# Shaping a minibinder against a bacterial YCII-related domain

The surface that this binder covered, on a bacterial YCII-related domain-containing protein, consists of a short helix, the polar loop leading into it and neighbouring strand residues. It presents both exposed hydrophobic side chains and charged groups. No binding measurements enter this account, and every structure and outcome is a prediction.

Target sequence: MKKGDKLFVRIDYKNNELETTSQDFQDHVEYLKGVAAERYFVGGGFNNATSGMIIFEAKDLEDAKLISQKDPIIERNLYTTEVYEWELLILSDF

Starting binder, a helical protein of 76 residues: MNELVRLMEQLKNTDDIEEQKRLLVEASRVGDELIRLKKGLDDPAIRKALDELEQYYQKAFMSLDDPELLEALANN

Structure prediction before any mutation:
Amino acid sequence: MKKGDKLFVRIDYKNNELETTSQDFQDHVEYLKGVAAERYFVGGGFNNATSGMIIFEAKDLEDAKLISQKDPIIERNLYTTEVYEWELLILSDF
Amino acid sequence: MNELVRLMEQLKNTDDIEEQKRLLVEASRVGDELIRLKKGLDDPAIRKALDELEQYYQKAFMSLDDPELLEALANN
Repeated sequence: MKKGDKLFVRIDYKNNELETTSQDFQDHVEYLKGVAAERYFVGGGFNNATSGMIIFEAKDLEDAKLISQKDPIIERNLYTTEVYEWELLILSDF
Repeated sequence: MNELVRLMEQLKNTDDIEEQKRLLVEASRVGDELIRLKKGLDDPAIRKALDELEQYYQKAFMSLDDPELLEALANN
């Protein structure tokens, strides 16, 4: 990973009108395992908020949005998602 | 007091990892049943408990560090 590389940032927001079951979340995790097996991928939740963030490689923004839309929690409208193209400008040299 | 609300309070107040796993599995079963039956979903206490349960799912599933727990949750 180097300066000028592009990654995609996905931020998910809970749909408060619907409830996520344990099966929904299991399907979500299984999908993300497949995505992460093929590319650079990091994901996490915010300890001081109810949203999560995923950063991953994709061909372009359209591809990143498609990858995100196929996630069961997005496809089932349990969460909505925003996807951003992020250019790496500052990177530590450790 | 609703059983899910009670289970989530017990889960938050225990430090024993094996008891946490047991409570999470039971809470997931009770929570999934409430959702399936659409029972009590307008009660703020139940909705808060479901939100808390989801945060526990996030930590348990995303860590991928306990295949027995994941299997138990899958079989609810």

In the starting model, binder helix 2 lay against target E19, T21 and S22, while helix 3 ran from the same loop across target F25, Q26 and V29. Each design was made from the current lead, the best-ranked sequence at that point, and compared with it. Mutations always refer to the binder.

## Contacts along the target's helix and loop

The first design combined Y57->R and A74->L. The tyrosine had packed against target S22 and F25, and the alanine had grazed target Q23 and Q26. The design ranked far lower and was dropped. It could not be placed reliably on the target, so no contacts were available to explain the result.

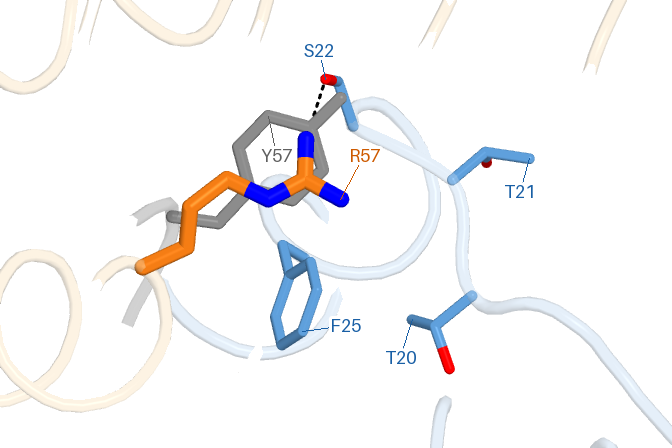
Y57->R beside target T20, T21, S22 and F25, with the old side chain gray, the new one orange and target residues blue. Each close-up shows one of several predicted models, with close polar atoms joined by dashes; a bond that most other predictions lack is treated as absent in the text.

L50->E replaced a leucine resting on target E19. With it, E54->Y removed a glutamate that formed a salt bridge with target K14, packed against F25 and Y79, and hydrogen-bonded to Y79. The pair was predicted to bind more weakly and was not kept. Its placement was uncertain, but losing the salt bridge and putting an acid beside target E19 were both plausible costs.

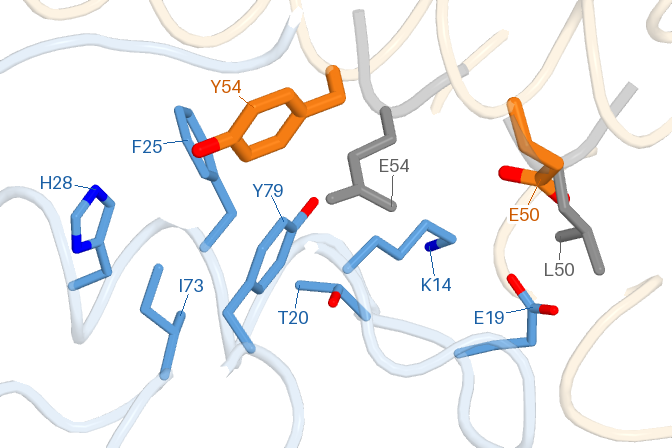
E54->Y and L50->E, with target residues including K14, E19, F25 and Y79.

Next came S28->D, D32->E, E54->N and L64->V. Binder D32 had packed on target T21 and hydrogen-bonded to the side chain and backbone of S22, while E54 held target K14 and Y79. Binder S28 had only brushed target S22, and L64 had no stable partner. This design ranked lower and was set aside, with no dependable binding geometry. A longer acid may have fitted target S22 poorly, and neutral asparagine cannot form a salt bridge.

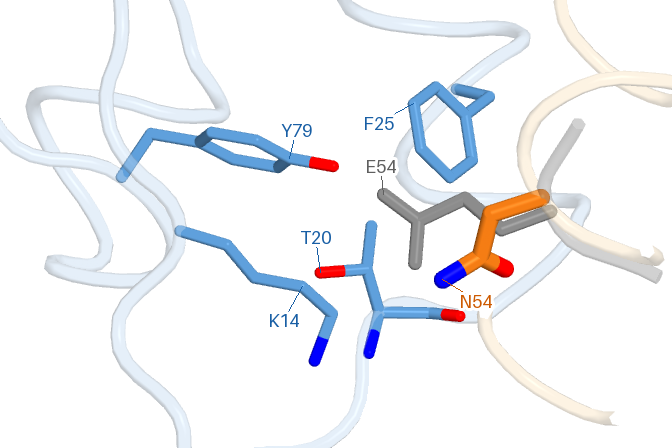
E54->N near target K14, T20, F25 and Y79.

I35->T, R47->Q, F61->I and L73->Y spanned the interface. The isoleucine had covered target E19 and T21, the arginine had bonded to target E19 and the N16 backbone, and the phenylalanine had lain across target F25, Q26 and V29. The leucine had just reached target S22 and Q26. Predicted binding was much weaker, and the mutations were discarded. No trustworthy arrangement emerged, perhaps because packing and a charge pair were given up together.

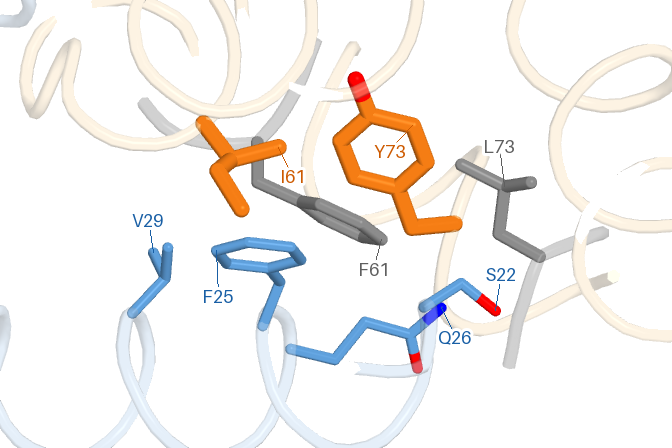
F61->I and L73->Y facing target S22, F25, Q26 and V29.

Y57->Q and F61->L removed the aromatic rings on either side of target F25, which also touched target S22, Q26 and V29. The change was predicted to destabilize the complex, so the starting design remained the current lead. The glutamine scarcely reached target S22 and F25, and the leucine kept F25 and V29 but lost Q26. Thinner coverage of the helix probably outweighed a new hydrogen bond from binder K59 to target N47.

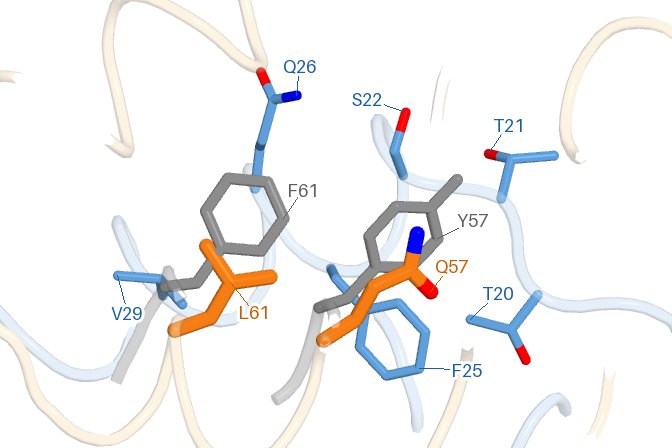
F61->L and Y57->Q around target S22, F25, Q26 and V29.

F61->E put a charge in place of the ring on target F25, Q26 and V29. It came with L73->R and N76->Q, whose original residues lightly touched target S22 and, for the leucine, Q26. The design ranked lower and went no further. None of the new side chains held a steady contact, and glutamate was probably a poor partner for the hydrophobic patch.

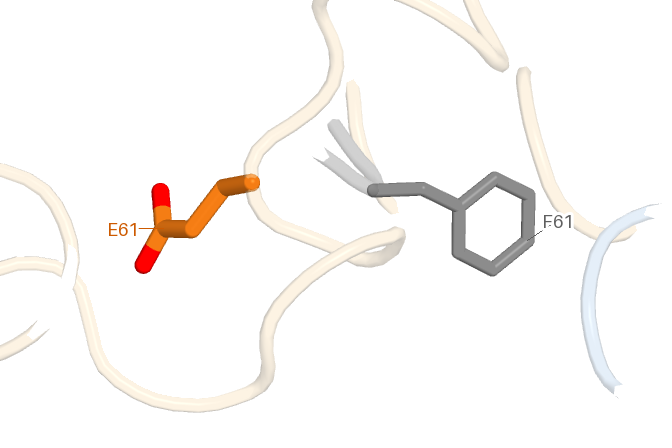
F61->E, with the old binder laid onto the new pose and no target residue near enough to draw.

E54->R reversed the charge facing target K14 and Y79. Alongside it, Q55->M and M62->A changed residues that skimmed target T50 and L32, respectively. Weaker binding was predicted, and the current lead stood. The methionine grazed target F46 and the alanine made no lasting contact. The arginine sat against target K14, so attraction replaced by repulsion was the likeliest cause.

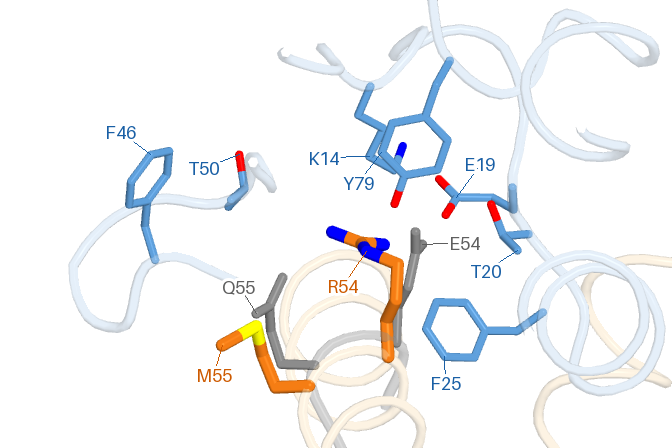
E54->R and Q55->M among target residues including K14, F46, T50 and Y79.

I35->L and M62->I exchanged one hydrophobic residue for another, at the contact with target E19 and T21 and at the faint one with target L32. This pair ranked lower and was also left behind. The binder shifted, both L35 and D32 lost target T21, and binder E54 approached the like charge of target E19. The new I62 just reached target G43. Isoleucine's branching may have suited the loop better, although position 62 could also have driven the shift.

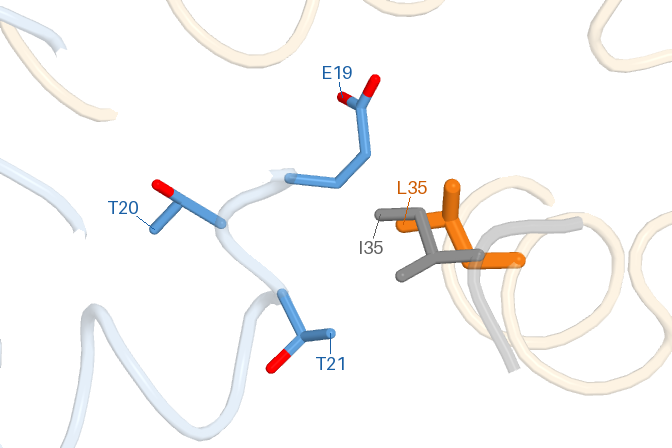
I35->L beside target E19, T20 and T21.

## Helix 4 and the far end of helix 3

L73->I and A74->P altered helix 4 where it brushed target S22, Q23 and Q26. The ranking was essentially unchanged, and neither mutation was retained. Both new residues hydrogen-bonded to target Q26 through their backbones, and I73 packed on it. Binder F61 lost its own contact with that glutamine, possibly cancelling the gain.

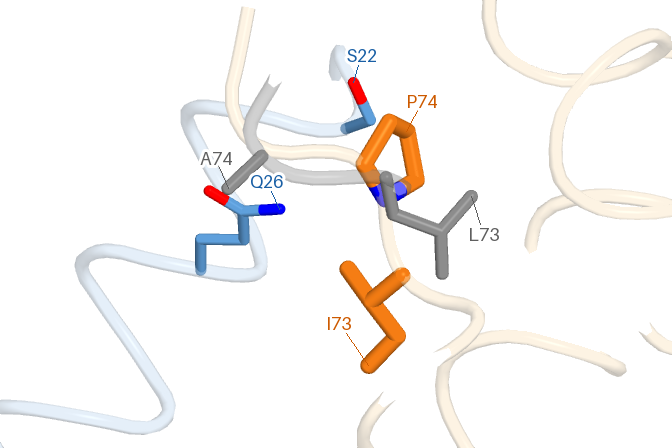
L73->I and A74->P next to target S22 and Q26.

The following design carried R47->K, Q58->R and M62->Y. Binder R47 had engaged target N16 and E19, Q58 had packed on target F25, and M62 had grazed target L32. Together the mutations were predicted to stabilize the complex, and this became the current lead. The lysine preserved the salt bridge, the arginine reached target G45, and the tyrosine hydrogen-bonded to target H28. Extending the interface probably helped, though no mutation was tested alone.

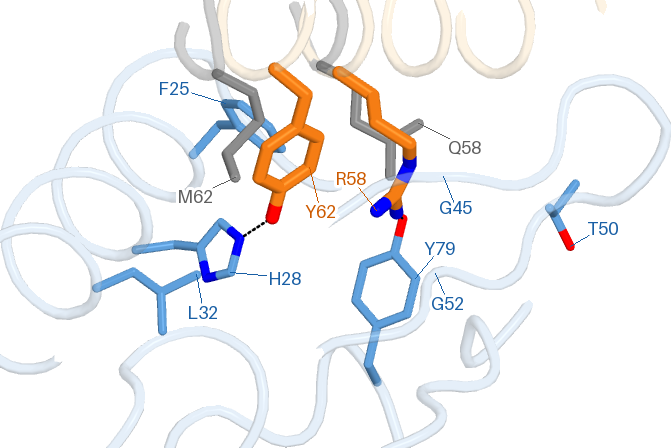
M62->Y and Q58->R, with target residues including F25, H28, G45 and T50.

In this lead, binder Q55 had no steady contact, and the L73 backbone hydrogen-bonded to target Q26. Q55->I with L73->I was predicted to bind more tightly and took over as the current lead. The isoleucines made only light contacts, I55 with target A49 and I73 with target S22 and Q26. The benefit may have been indirect, since binder K47 gained a bond to the target N16 backbone and binder D51 settled against target T50.

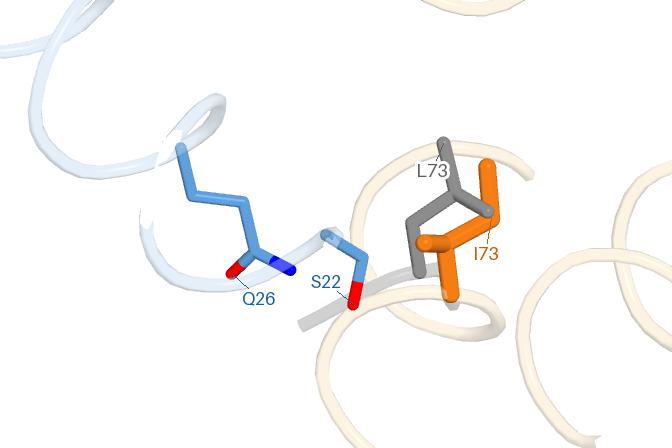
L73->I near target S22 and Q26.

R58->Q and I73->L restored two starting residues. The arginine had by now packed on target F25 and T50 and hydrogen-bonded to Y79 and the T50 backbone, whereas the isoleucine only skimmed target S22 and Q26. The reversion ranked lower and was not adopted. Glutamine kept only target F25, and binder Y62 lost target G44. Contacts at position 73 were unchanged, pointing to the shorter side chain at 58 as the probable cost.

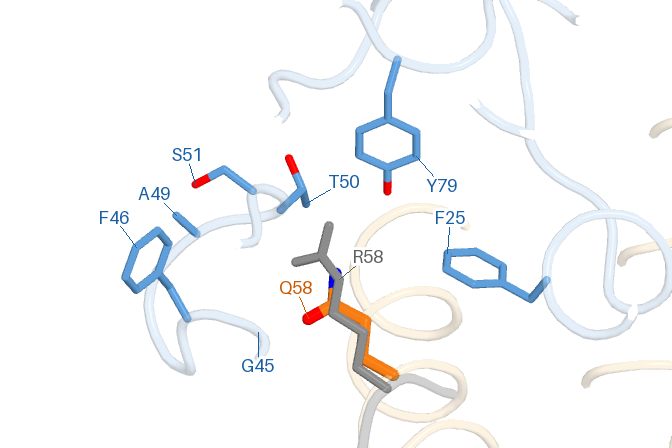
R58->Q among target F25, G45, F46, A49, T50, S51 and Y79.

L50->V, Y62->F, I73->V and A74->I followed. Binder L50 had rested on target E19, Y62 had packed on target F25, V29 and G44 and bonded to H28, and the helix 4 pair had grazed target S22 and Q26. Predicted binding hardly moved, leaving the current lead in place. V50 kept its contact, V73 brushed only target S22, and F62 lost target H28 and G44. New packing by I74 on target S22 and Q26 may have compensated.

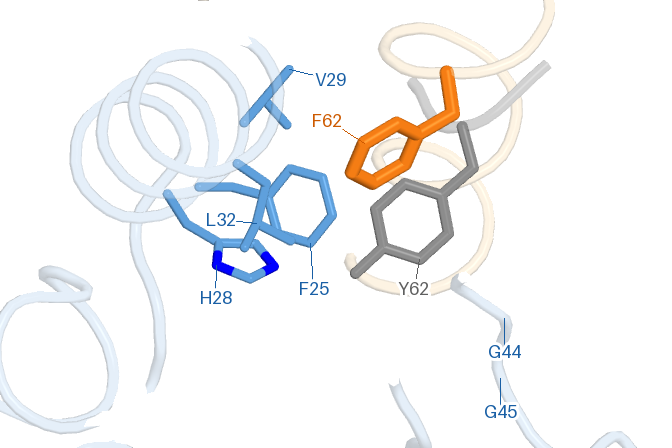
Y62->F near target F25, H28, V29, L32, G44 and G45.

## The polar side of the site

D32->N, I35->L and L50->D changed the hydrogen-bonding partner of target S22 and the residues packed on target E19 and T21. The set was predicted to destabilize the complex severely and was dropped. No reliable placement was found. Asparagine is a weaker hydrogen-bond acceptor than aspartate, and an acid at 50 could repel target E19, so several penalties may have combined.

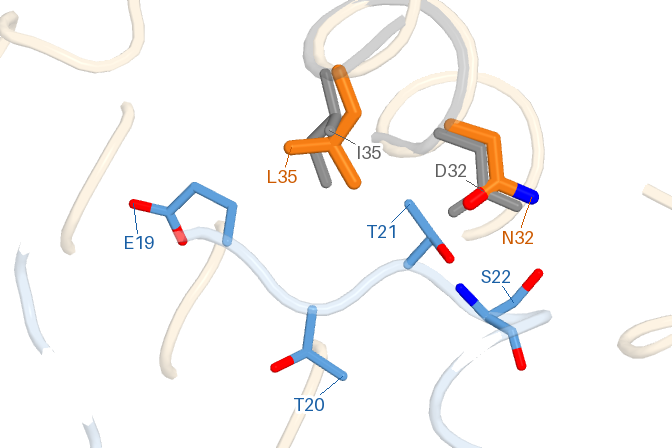
I35->L and D32->N, laid onto the earlier design's pose, beside target E19, T20, T21 and S22.

E54->D shortened the acid that bonded to target K14, T20 and Y79, while R58->M replaced the arginine touching target F25, T50 and Y79. The design ranked level with the current lead and did not replace it. Aspartate kept the salt bridge, and methionine packed on target F25 and G45. Hydrogen bonds were lost at both positions, suggesting that the preserved charge and hydrophobic packing could make up for them.

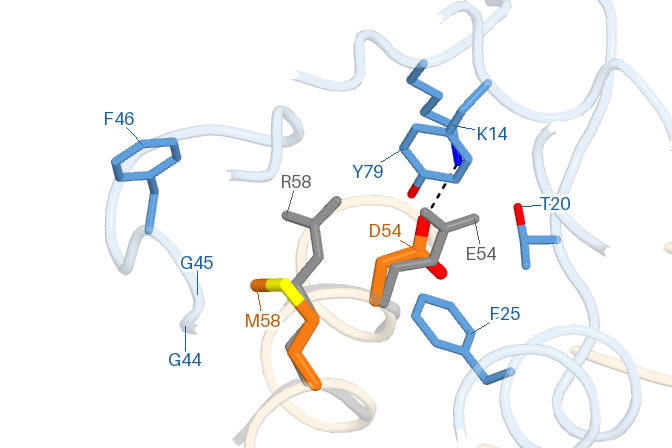
R58->M and E54->D, with target residues including K14, F25, G45 and Y79.

## Around target S22

L70->V changed a residue with no stable contact, and A74->L enlarged one that just reached target Q26. Tighter binding was predicted, making this the current lead. The valine merely grazed target Q26, but the leucine packed across S22, Q23 and Q26, probably outweighing the loss of binder Y62's bond to target H28. A74->L had also been in the first design, so its effect apparently depended on the surrounding sequence.

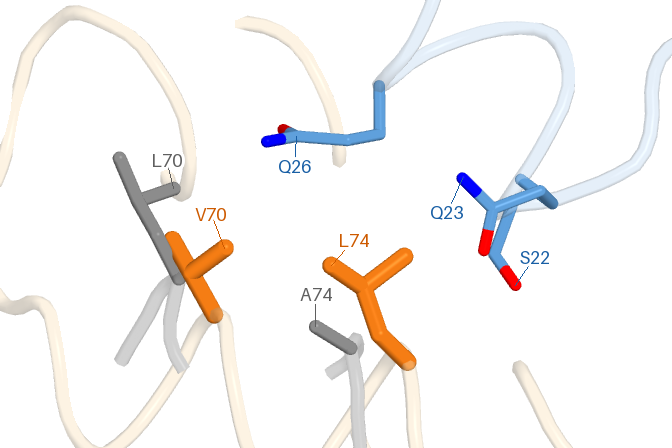
A74->L and L70->V against target S22, Q23 and Q26.

Y57->R again replaced the ring on target S22 and F25, this time with I17->V, a position without target contact. There was no appreciable change in rank, and the pair was not carried forward. The arginine packed on target T21, S22 and F25 and hydrogen-bonded to S22 and the T20 backbone. Lost hydrogen bonds from binder E54 to target T20 and binder R58 to target G45 may have offset this.

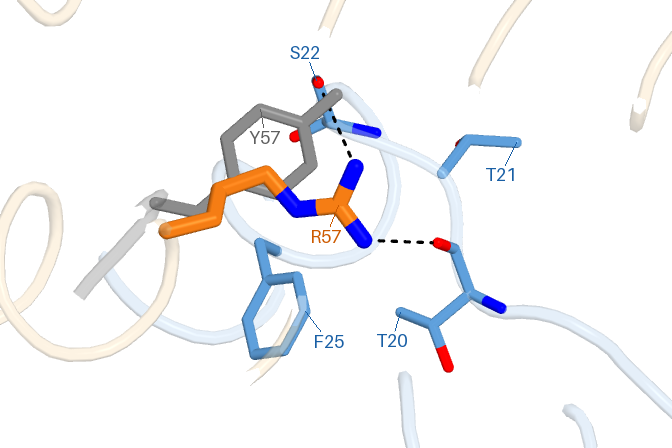
Y57->R beside target T20, T21, S22 and F25.

Another design joined Y57->R to V25->I, A45->E and K59->R. Of the original residues, only the tyrosine touched the target steadily, at S22 and F25. This combination ranked higher and became the current lead. Binder R57 again bonded to target T20 and S22, R59 hydrogen-bonded to target N47, and I25 and E45 made no steady contact. Since Y57->R had just appeared neutral, the longer reach at 59 was a plausible contributor, though indirect effects could not be excluded.

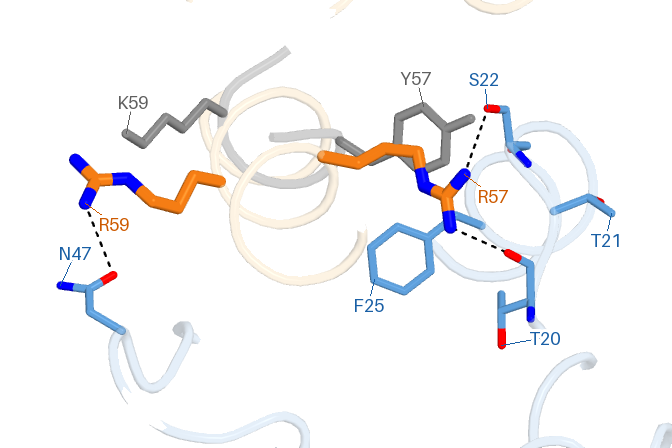
Y57->R and K59->R, with target T20, T21, S22, F25 and N47.

## The assembled interface

That last design was the best overall. It ranked far higher than the start, and its interface was modelled with confidence.

Final binder: MNELVRLMEQLKNTDDIEEQKRLLIEASRVGDELIRLKKGLDDPEIKKALDELEIYRRRAFYSLDDPELVEAILNN

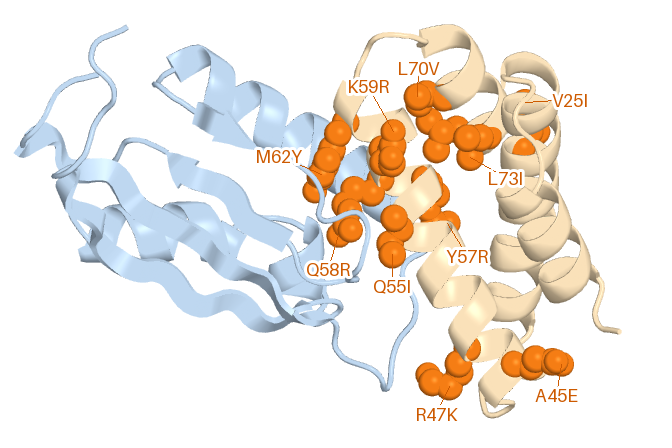
The final complex, with the target pale blue, the binder pale orange and side chains that differ from the start as orange spheres.

The predictions favored polar and charged partners along the target's K14 to S22 stretch. These were aspartate at binder 32 and arginine at 57 for target S22, a positive residue at 47 for target E19, and an acid at 54 for target K14. Isoleucine at 35 and a hydrophobic residue at 50 covered the loop.

On the target helix, they favored phenylalanine at binder 61, an aromatic ring at 62 and leucine at 74. Toward the target's G44 to S51 loop, the preferred residues were isoleucine at binder 55, arginine at 59 and a long side chain at 58, where the final arginine bonded to the target backbone.

Most mutations were tested in groups, so the cautions are inferences. The predictions argued against acids at binder 50, loss of the negative charge at 54, replacement of D32 or I35, and smaller or charged residues in place of F61.